Engineer: The target is a bacterial Peptidase M23 domain-containing protein: MYEQDLFTKEGRFFHIGIDLGAPAGTEVFAFAQGAIINMGVNNAPGDYGPTLITEHDYEGRQLYALWGHLKKESLLGKTIGQKLEIGEQIAWLGDESENGGWPPHLHFQLSREKPEVCDMPGTVNDEDREKALVRFPDPRLVLGPIY

The starting antibody Fv, numbered sequentially along each chain: VH: QVQLQQSDAELVKPGASVKISCKASGYTYDRLALHWVKQKPEQGLEWIGYIRIGDGITKYNEKFKGKATLTADKSSSTAYMQLNSLTSEDSAVYFCKMHQTHYWGQGTTLTVSS VL: DIVMTQSQKFMSTSLGNRVSVTCKASQNVDLNLAWFQQKPGQSPKTLIYSLIVRNSGVPDRFTGSGSGTDFTLTINNVQSEDLAEYFCQQDNGGTLTFGGGTKLEIK

Backbone model:
Amino acid sequence: MYEQDLFTKEGRFFHIGIDLGAPAGTEVFAFAQGAIINMGVNNAPGDYGPTLITEHDYEGRQLYALWGHLKKESLLGKTIGQKLEIGEQIAWLGDESENGGWPPHLHFQLSREKPEVCDMPGTVNDEDREKALVRFPDPRLVLGPIY
Amino acid sequence: QVQLQQSDAELVKPGASVKISCKASGYTYDRLALHWVKQKPEQGLEWIGYIRIGDGITKYNEKFKGKATLTADKSSSTAYMQLNSLTSEDSAVYFCKMHQTHYWGQGTTLTVSS
Amino acid sequence: DIVMTQSQKFMSTSLGNRVSVTCKASQNVDLNLAWFQQKPGQSPKTLIYSLIVRNSGVPDRFTGSGSGTDFTLTINNVQSEDLAEYFCQQDNGGTLTFGGGTKLEIK
Repeated sequence: MYEQDLFTKEGRFFHIGIDLGAPAGTEVFAFAQGAIINMGVNNAPGDYGPTLITEHDYEGRQLYALWGHLKKESLLGKTIGQKLEIGEQIAWLGDESENGGWPPHLHFQLSREKPEVCDMPGTVNDEDREKALVRFPDPRLVLGPIY
Repeated sequence: QVQLQQSDAELVKPGASVKISCKASGYTYDRLALHWVKQKPEQGLEWIGYIRIGDGITKYNEKFKGKATLTADKSSSTAYMQLNSLTSEDSAVYFCKMHQTHYWGQGTTLTVSS
Repeated sequence: DIVMTQSQKFMSTSLGNRVSVTCKASQNVDLNLAWFQQKPGQSPKTLIYSLIVRNSGVPDRFTGSGSGTDFTLTINNVQSEDLAEYFCQQDNGGTLTFGGGTKLEIK
């Protein structure tokens, strides 16, 4: 969505968030203090697999993050409401057998709106793109100019 | 807010067909999947199958192939289940269940009676 | 098919007690296990999903535990509103199968 488009026969679909490639087992760290507000396994084929949702008060505004394609052990020992410190390890990346069938990577996605469930939209069409850019901020907001 | 709204109860005759609906709201993502589940009084729950709303991909319990047909209308986020060649064994409450959120619909009672 | 077995069909307890509802899967289902509650004439209500995650609005006296094939729903400090039937469910591989249910009675 932010720099690349996906085309279909009937229109364009835009990928929301960012995919950060790294080997399975790579450690994942919190970008800011916050809390875990949801977690679970999105086990449909091609879905996020083991997933965390975090909330943060970032620069005076609420910000929510989805951390997808995790190793399933990342959920063990965690509780809803658990506080997080900046730089705290919160997960590891999963392999294809547990991450929804993908080459190892982190799906990282921001939202201004609190998700009611352990999920966020993965793509939008042309008609919804402008709303999605407002609702789902560019991950560089918290990651810096990595692209 | 996530909600599943099923169509009203049905009273039908043996041999007929019926089509019941399940409309999802509050979760309208491309990965939305709805399961159908049968429950008879004093009996357990039986999974019928699922449909993914965005692309119509289905999976069926072998016991229900030929009995149930799952379809969807992506624009309304509505799944449909058609039950064919009805008998008294098809009298049950039928639930839809959203895969991603684990939310259950309110159920649709089907009574097959002469 | 993955068979889910709840060996206890009925359980009886008193208010404030701790009860454990057990469920056994015929094969490993990883974290793909849920528990739901059903009261007479009502639709099911999911209590626990992904083995351990309490669904929104579910009291913290409900906890899920177990591994692979052996699972437990624990209800601490049983309340009168906990009178219900409890089912385990697996969704490994996108199919659903259900335990036979355990009816909890409160004296």

Analyst: Every structure and binding outcome here is computed, not measured.

Engineer: Do VH Asp30Tyr, VH Arg31His and VL Tyr49Leu together weaken binding?

Analyst: Yes, predicted binding is far weaker. In the starting design, VH Arg31 forms salt bridges with target Asp47 and Asp119, VL Tyr49 hydrogen-bonds to target Asn38 and the Met39 backbone, and VH Asp30 has no steady contact. The variant has no reliable pose. Lost charge pairing and hydrogen bonding could explain that, but no single mutation can be blamed.

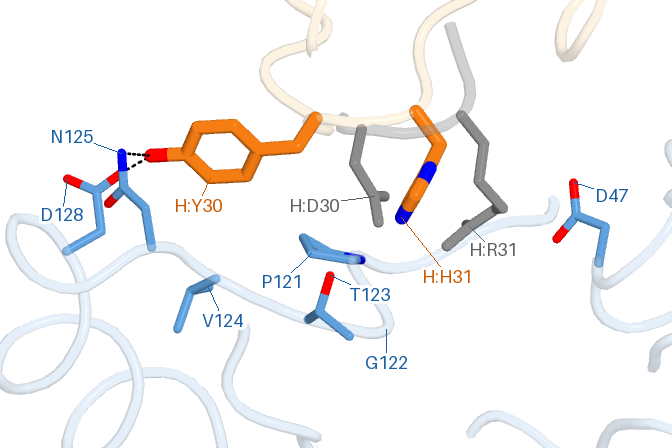
VH Arg31His and Asp30Tyr near target Asp47 and Pro121 to Asn125, with old side chains gray, new ones orange and target residues blue. Dashes in these pictures mark polar contacts in a single prediction; a bond that most other predictions lack is treated as absent in the text.

Engineer: Which binds more tightly, VH Asp30Asn or the incumbent?

Analyst: Neither; their predictions look equivalent. The neutral amide only grazes target Phe13, Thr123 and Asn125, so the charge seems unimportant here for now. The starting design stays.

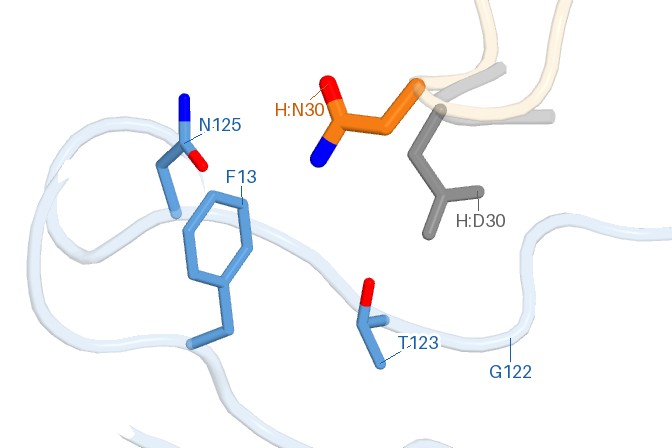
VH Asp30Asn with target Phe13, Thr123 and Asn125.

Engineer: Does combining VH Gln100Thr, VL Ser50Glu and VL Asp91Gly favour binding?

Analyst: It strongly disfavours predicted binding, leaving no dependable pose. In the incumbent, VH Gln100 is marginal, but VL Ser50 lies against target Gly40 and Val41, bonding to the latter's backbone, and VL Asp91 hydrogen-bonds to target Asn43. Glutamate may crowd that strand, and glycine has no side chain to bond with.

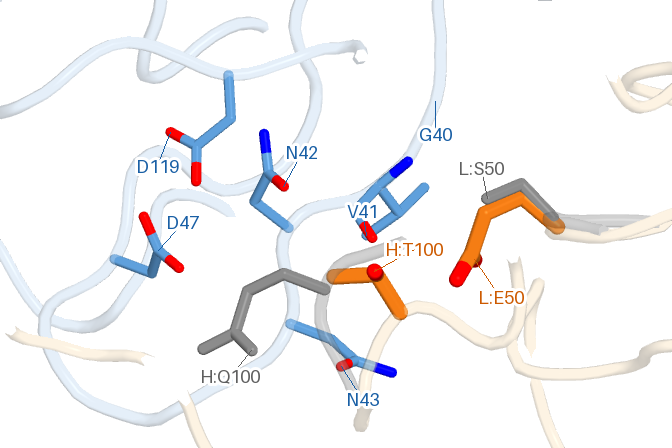
VL Ser50Glu and VH Gln100Thr, laid onto the earlier pose, with target Gly40, Val41, Asp47 and Asp119.

Engineer: How does VL Ile52Phe rank?

Analyst: Above the incumbent in predicted binding, so it carries forward. This CDR-L2 isoleucine packs against target Leu76, whereas phenylalanine also reaches Met39 and Leu75. The larger ring probably covers that hydrophobic patch better.

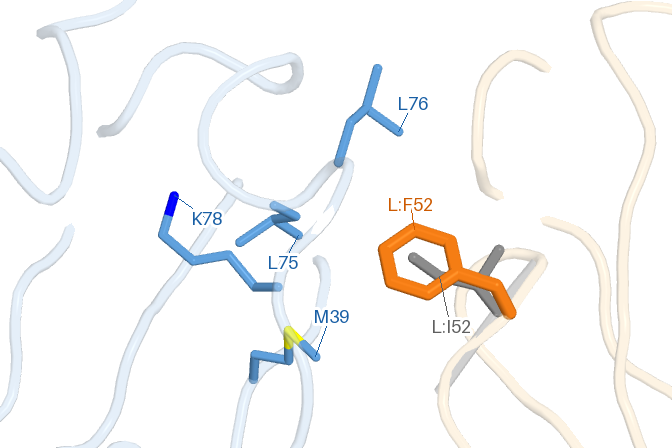
VL Ile52Phe with target Met39, Leu75 and Leu76.

Engineer: Is VL Val53Met a stronger binder?

Analyst: No, it is predicted to be weaker. Methionine keeps valine's contact with target Met39 and adds Ile80, while VH Gln1 loses a backbone hydrogen bond to target Glu116. The contacts don't clearly explain the drop. Valine stays.

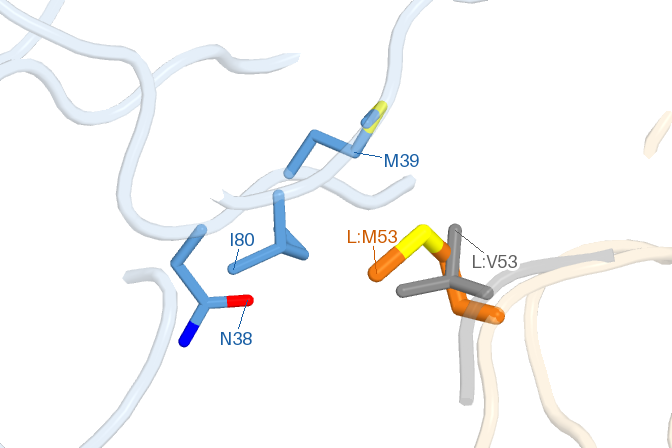
VL Val53Met with target Met39 and Ile80.

Engineer: What happens to affinity with VH Tyr29Arg, VL Phe52Gly and VL Val53Pro?

Analyst: Predicted affinity falls sharply, with no trustworthy pose. The mutations replace VH Tyr29, which rests on target Asp119 to Pro121, and both VL residues covering target Met39. Disturbing two packing sites at once is a plausible cause.

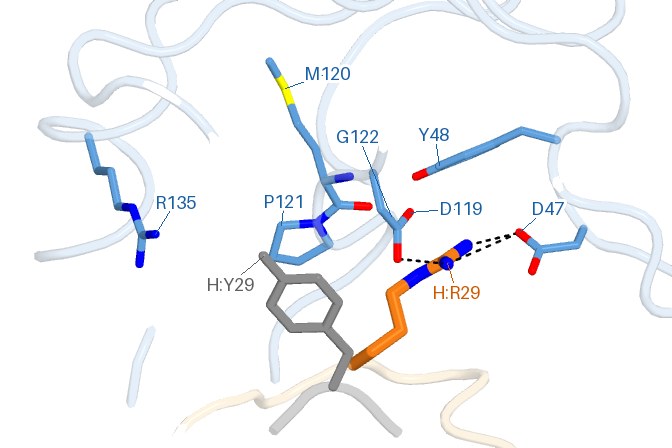
VH Tyr29Arg with target Asp119, Met120 and Pro121.

Engineer: Do VH Tyr29Arg, VL Tyr49Leu and VL Ser50Gln weaken binding?

Analyst: Yes, greatly, and the prediction again finds no settled pose. Besides replacing the VH Tyr29 ring, this removes the VL hydroxyl groups facing the target strand from Asn38 to Val41. Their separate effects are unknown.

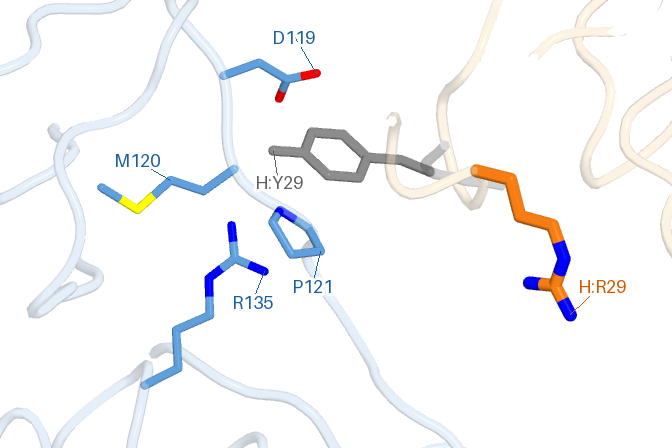
VH Tyr29Arg with target Asp119 to Pro121 and Arg135.

Engineer: Which binds more tightly, VH Ala33Leu or the incumbent?

Analyst: The variant is predicted to, and it takes over. This CDR-H1 alanine has no steady contact, and leucine merely brushes target Ala44. VH Gln1 loses its bond to target Glu116, and VH Arg31 its packing against Asp47. Leucine may brace the loop, but the contacts don't account for the gain.

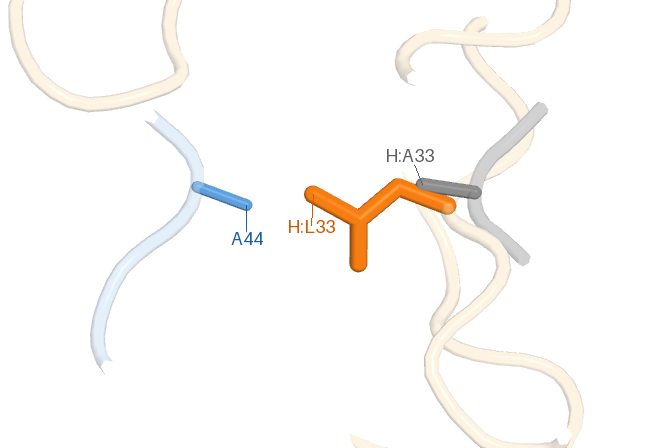
VH Ala33Leu with target Ala44.

Engineer: Do VH Asp55Lys, VH Thr101Gly and VL Asn92Gln favour binding?

Analyst: They favour predicted binding, and all are kept. VH position 55 stays clear of the target, VH Gly101 gives up most of threonine's packing on target Val117, and VL Gln92 newly skims target Asn43. Meanwhile, VH Asp30 gains hydrogen bonds to target Gly122 and Thr123. The benefit may therefore be indirect, and it belongs to the set.

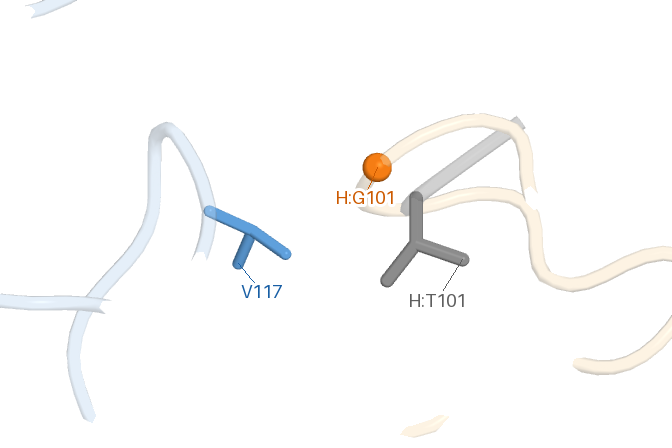
VH Thr101Gly with target Val117.

Engineer: Where does VL Ser50Phe rank?

Analyst: Far below the incumbent in the predictions. The ring packs against target Val41 and Leu75 but forfeits serine's bond to the Val41 backbone. VL Leu31 and Asn32 also lose packing on target Val41 and Asn43, and a new salt bridge from VH Arg52 to target Asp47 doesn't compensate. The spot seems to need something small and polar.

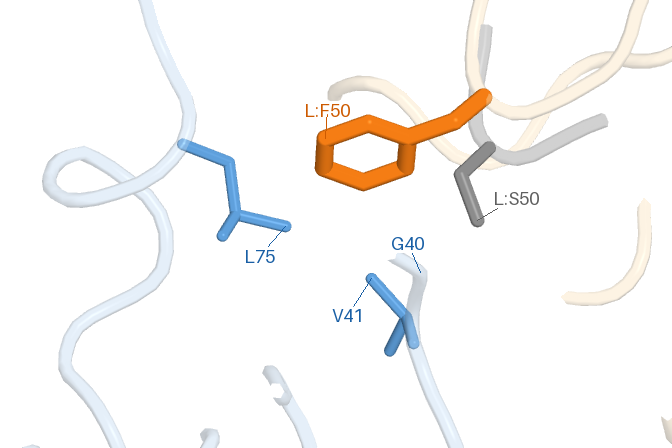
VL Ser50Phe with target Gly40, Val41 and Leu75.

Engineer: Is the variant with VH Arg52Lys, VH Gly101Lys and VL Phe52Leu stronger?

Analyst: No, it is predicted to be much weaker. VH Lys52 lacks arginine's hydrogen bond to the target Pro45 backbone, VH Lys101 has no steady partner, and VL Leu52 scarcely reaches the hydrophobic patch. VH Asp30 also loses its bonds to target Gly122 and Thr123. Any of these could contribute.

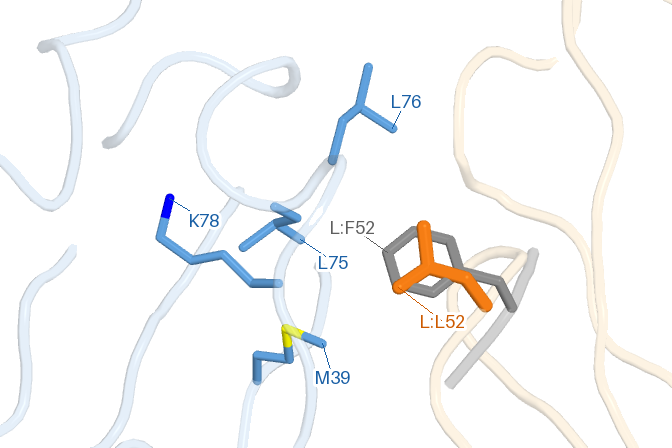
VL Phe52Leu with target Met39, Leu75 and Leu76.

Engineer: How does VH His99Asn change affinity?

Analyst: Predicted affinity holds steady, so the incumbent stays. This CDR-H3 histidine hydrogen-bonds to target Asn43, which asparagine only brushes. VL Asn32 loses packing there too, but new packing by VH Val2 on target Glu116 and VH Arg31 on Asp119 and Gly122 may offset that.

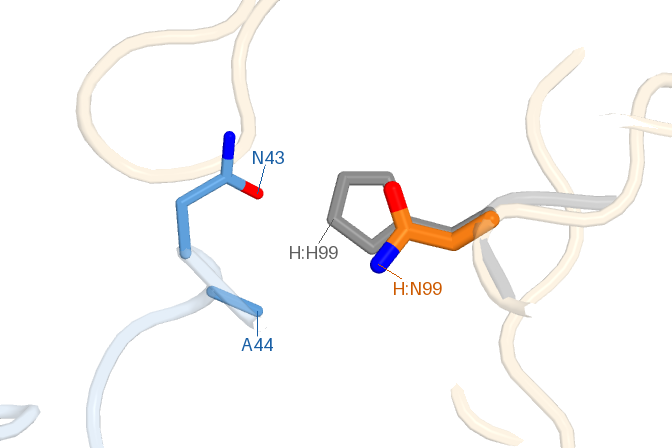
VH His99Asn with target Asn43 and Ala44.

Engineer: Do VH Tyr27Phe, Tyr29Asn and Asp30Glu weaken binding?

Analyst: No, they strengthen predicted binding and carry forward together. VH Phe27 still packs on target Val117 but drops its hydrogen bond to Asp119, while VH Asn29 trades ring packing for a bond to that aspartate. The longer VH Glu30 keeps bonds to the target Gly122 and Thr123 backbone and adds packing on Pro121 and Gly122. VH Arg52 also gains a salt bridge to target Asp47. CDR-H1 may fit better as a whole.

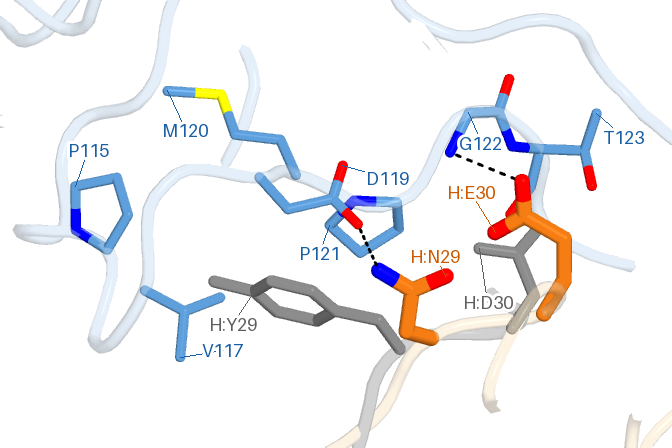
VH Asp30Glu and Tyr29Asn with target Asp119 to Thr123.

Engineer: Which binds more tightly, the incumbent or a variant with VH Glu30Asp, VH Arg31Ile and VL Asp91Leu?

Analyst: The incumbent, by a wide predicted margin; the variant has no reliable pose. Aspartate was tolerated at VH position 30 earlier, so I suspect the hydrophobic replacements. Isoleucine cannot pair with target Asp47 and Asp119, and leucine's side chain cannot hydrogen-bond to target Asn43.

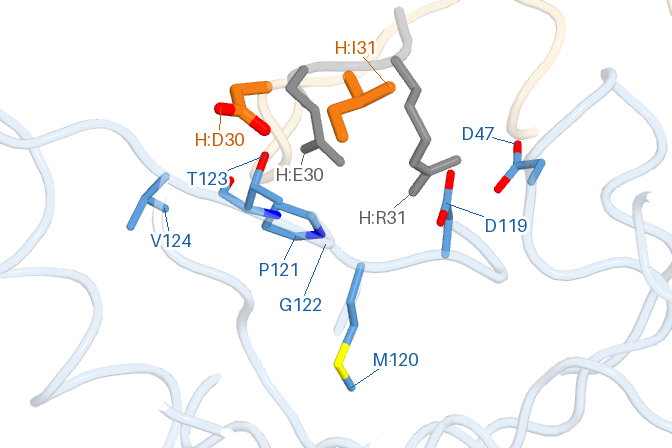
VH Arg31Ile and Glu30Asp with target Asp47 and Asp119 to Thr123.

Engineer: Does VL Asp91Thr alone favour binding?

Analyst: It heavily disfavours predicted binding. Threonine retains the hydrogen bonds to target Asn43, but nearby VL Gly93 loses its backbone bond to that residue. Aspartate may hold CDR-L3 in shape, though the contacts only partly explain so large a fall.

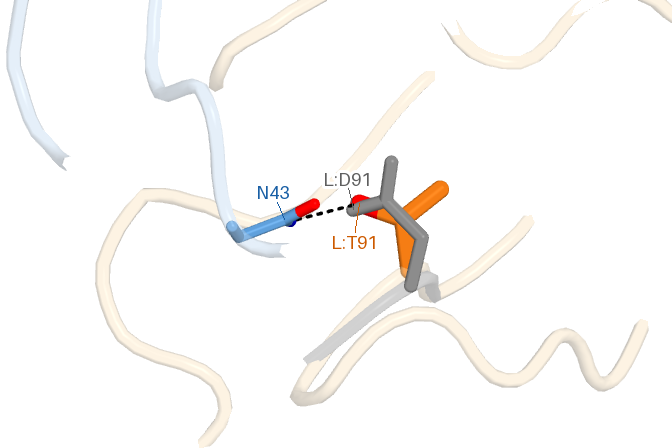
VL Asp91Thr with target Asn43.

Engineer: How do VH His99Phe, Gln100His and Tyr103Ser rank together?

Analyst: Below the incumbent in predicted binding. VH Phe99 swaps a hydrogen bond to target Asn43 for packing along Asn42 to Ala44. VH His100 bonds to target Asp47 and packs on Val117 and Asp119, while VH Ser103 loses tyrosine's faint contacts. However, VH Arg52 and VL Gly93 lose their bonds to the target backbone at Pro45 and Asn43, which may outweigh the added packing.

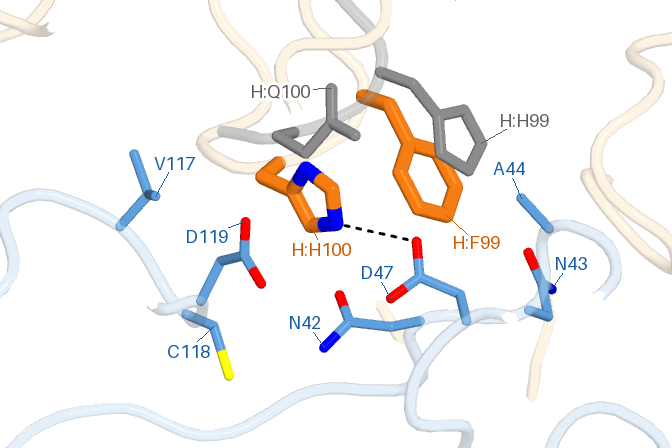
VH His99Phe and Gln100His with target Asn42 to Ala44, Asp47, Val117 and Asp119.

Engineer: Which design is best overall?

Analyst: The one carrying VH Tyr27Phe, Tyr29Asn, Asp30Glu, Ala33Leu, Asp55Lys and Thr101Gly, with VL Ile52Phe and Asn92Gln. It has a confidently modelled interface and far better predicted binding than the start: VH: QVQLQQSDAELVKPGASVKISCKASGFTNERLLLHWVKQKPEQGLEWIGYIRIGKGITKYNEKFKGKATLTADKSSSTAYMQLNSLTSEDSAVYFCKMHQGHYWGQGTTLTVSS VL: DIVMTQSQKFMSTSLGNRVSVTCKASQNVDLNLAWFQQKPGQSPKTLIYSLFVRNSGVPDRFTGSGSGTDFTLTINNVQSEDLAEYFCQQDQGGTLTFGGGTKLEIK

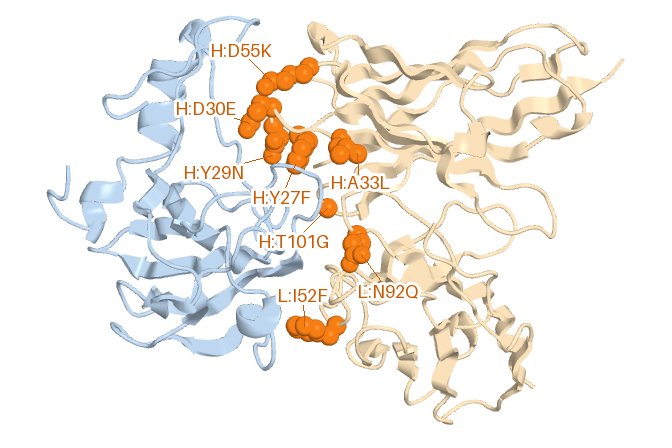
The final complex, with the target pale blue, the binder pale orange and changed side chains as orange spheres.

Engineer: What does this target want from a binder?

Analyst: The predictions favour arginines at VH 31 and 52 facing target Asp47, with the former also reaching Asp119. Along the target loop from Val117 to Thr123, they favour VH Phe27, Asn29 and Glu30 as a set, combining packing with hydrogen bonds. Leucine at VH 33 helps despite little contact.

On VL, they favour an aromatic ring at 52 over target Met39, Leu75 and Leu76, with compact Val53 beside it. Tyr49 and small, polar Ser50 hydrogen-bond to the target strand, while VL Asp30 pairs with target Lys72. Target Asn43 is held by VL Asn32, Asp91 and the backbone of Gly93 and Gly94.

They argue against bulk at VL 50, methionine at VL 53, replacing VL Asp91, and trading backbone hydrogen bonds for extra packing. Keeping VH Arg31 and VL Tyr49 also looks prudent, though neither is changed alone in any round.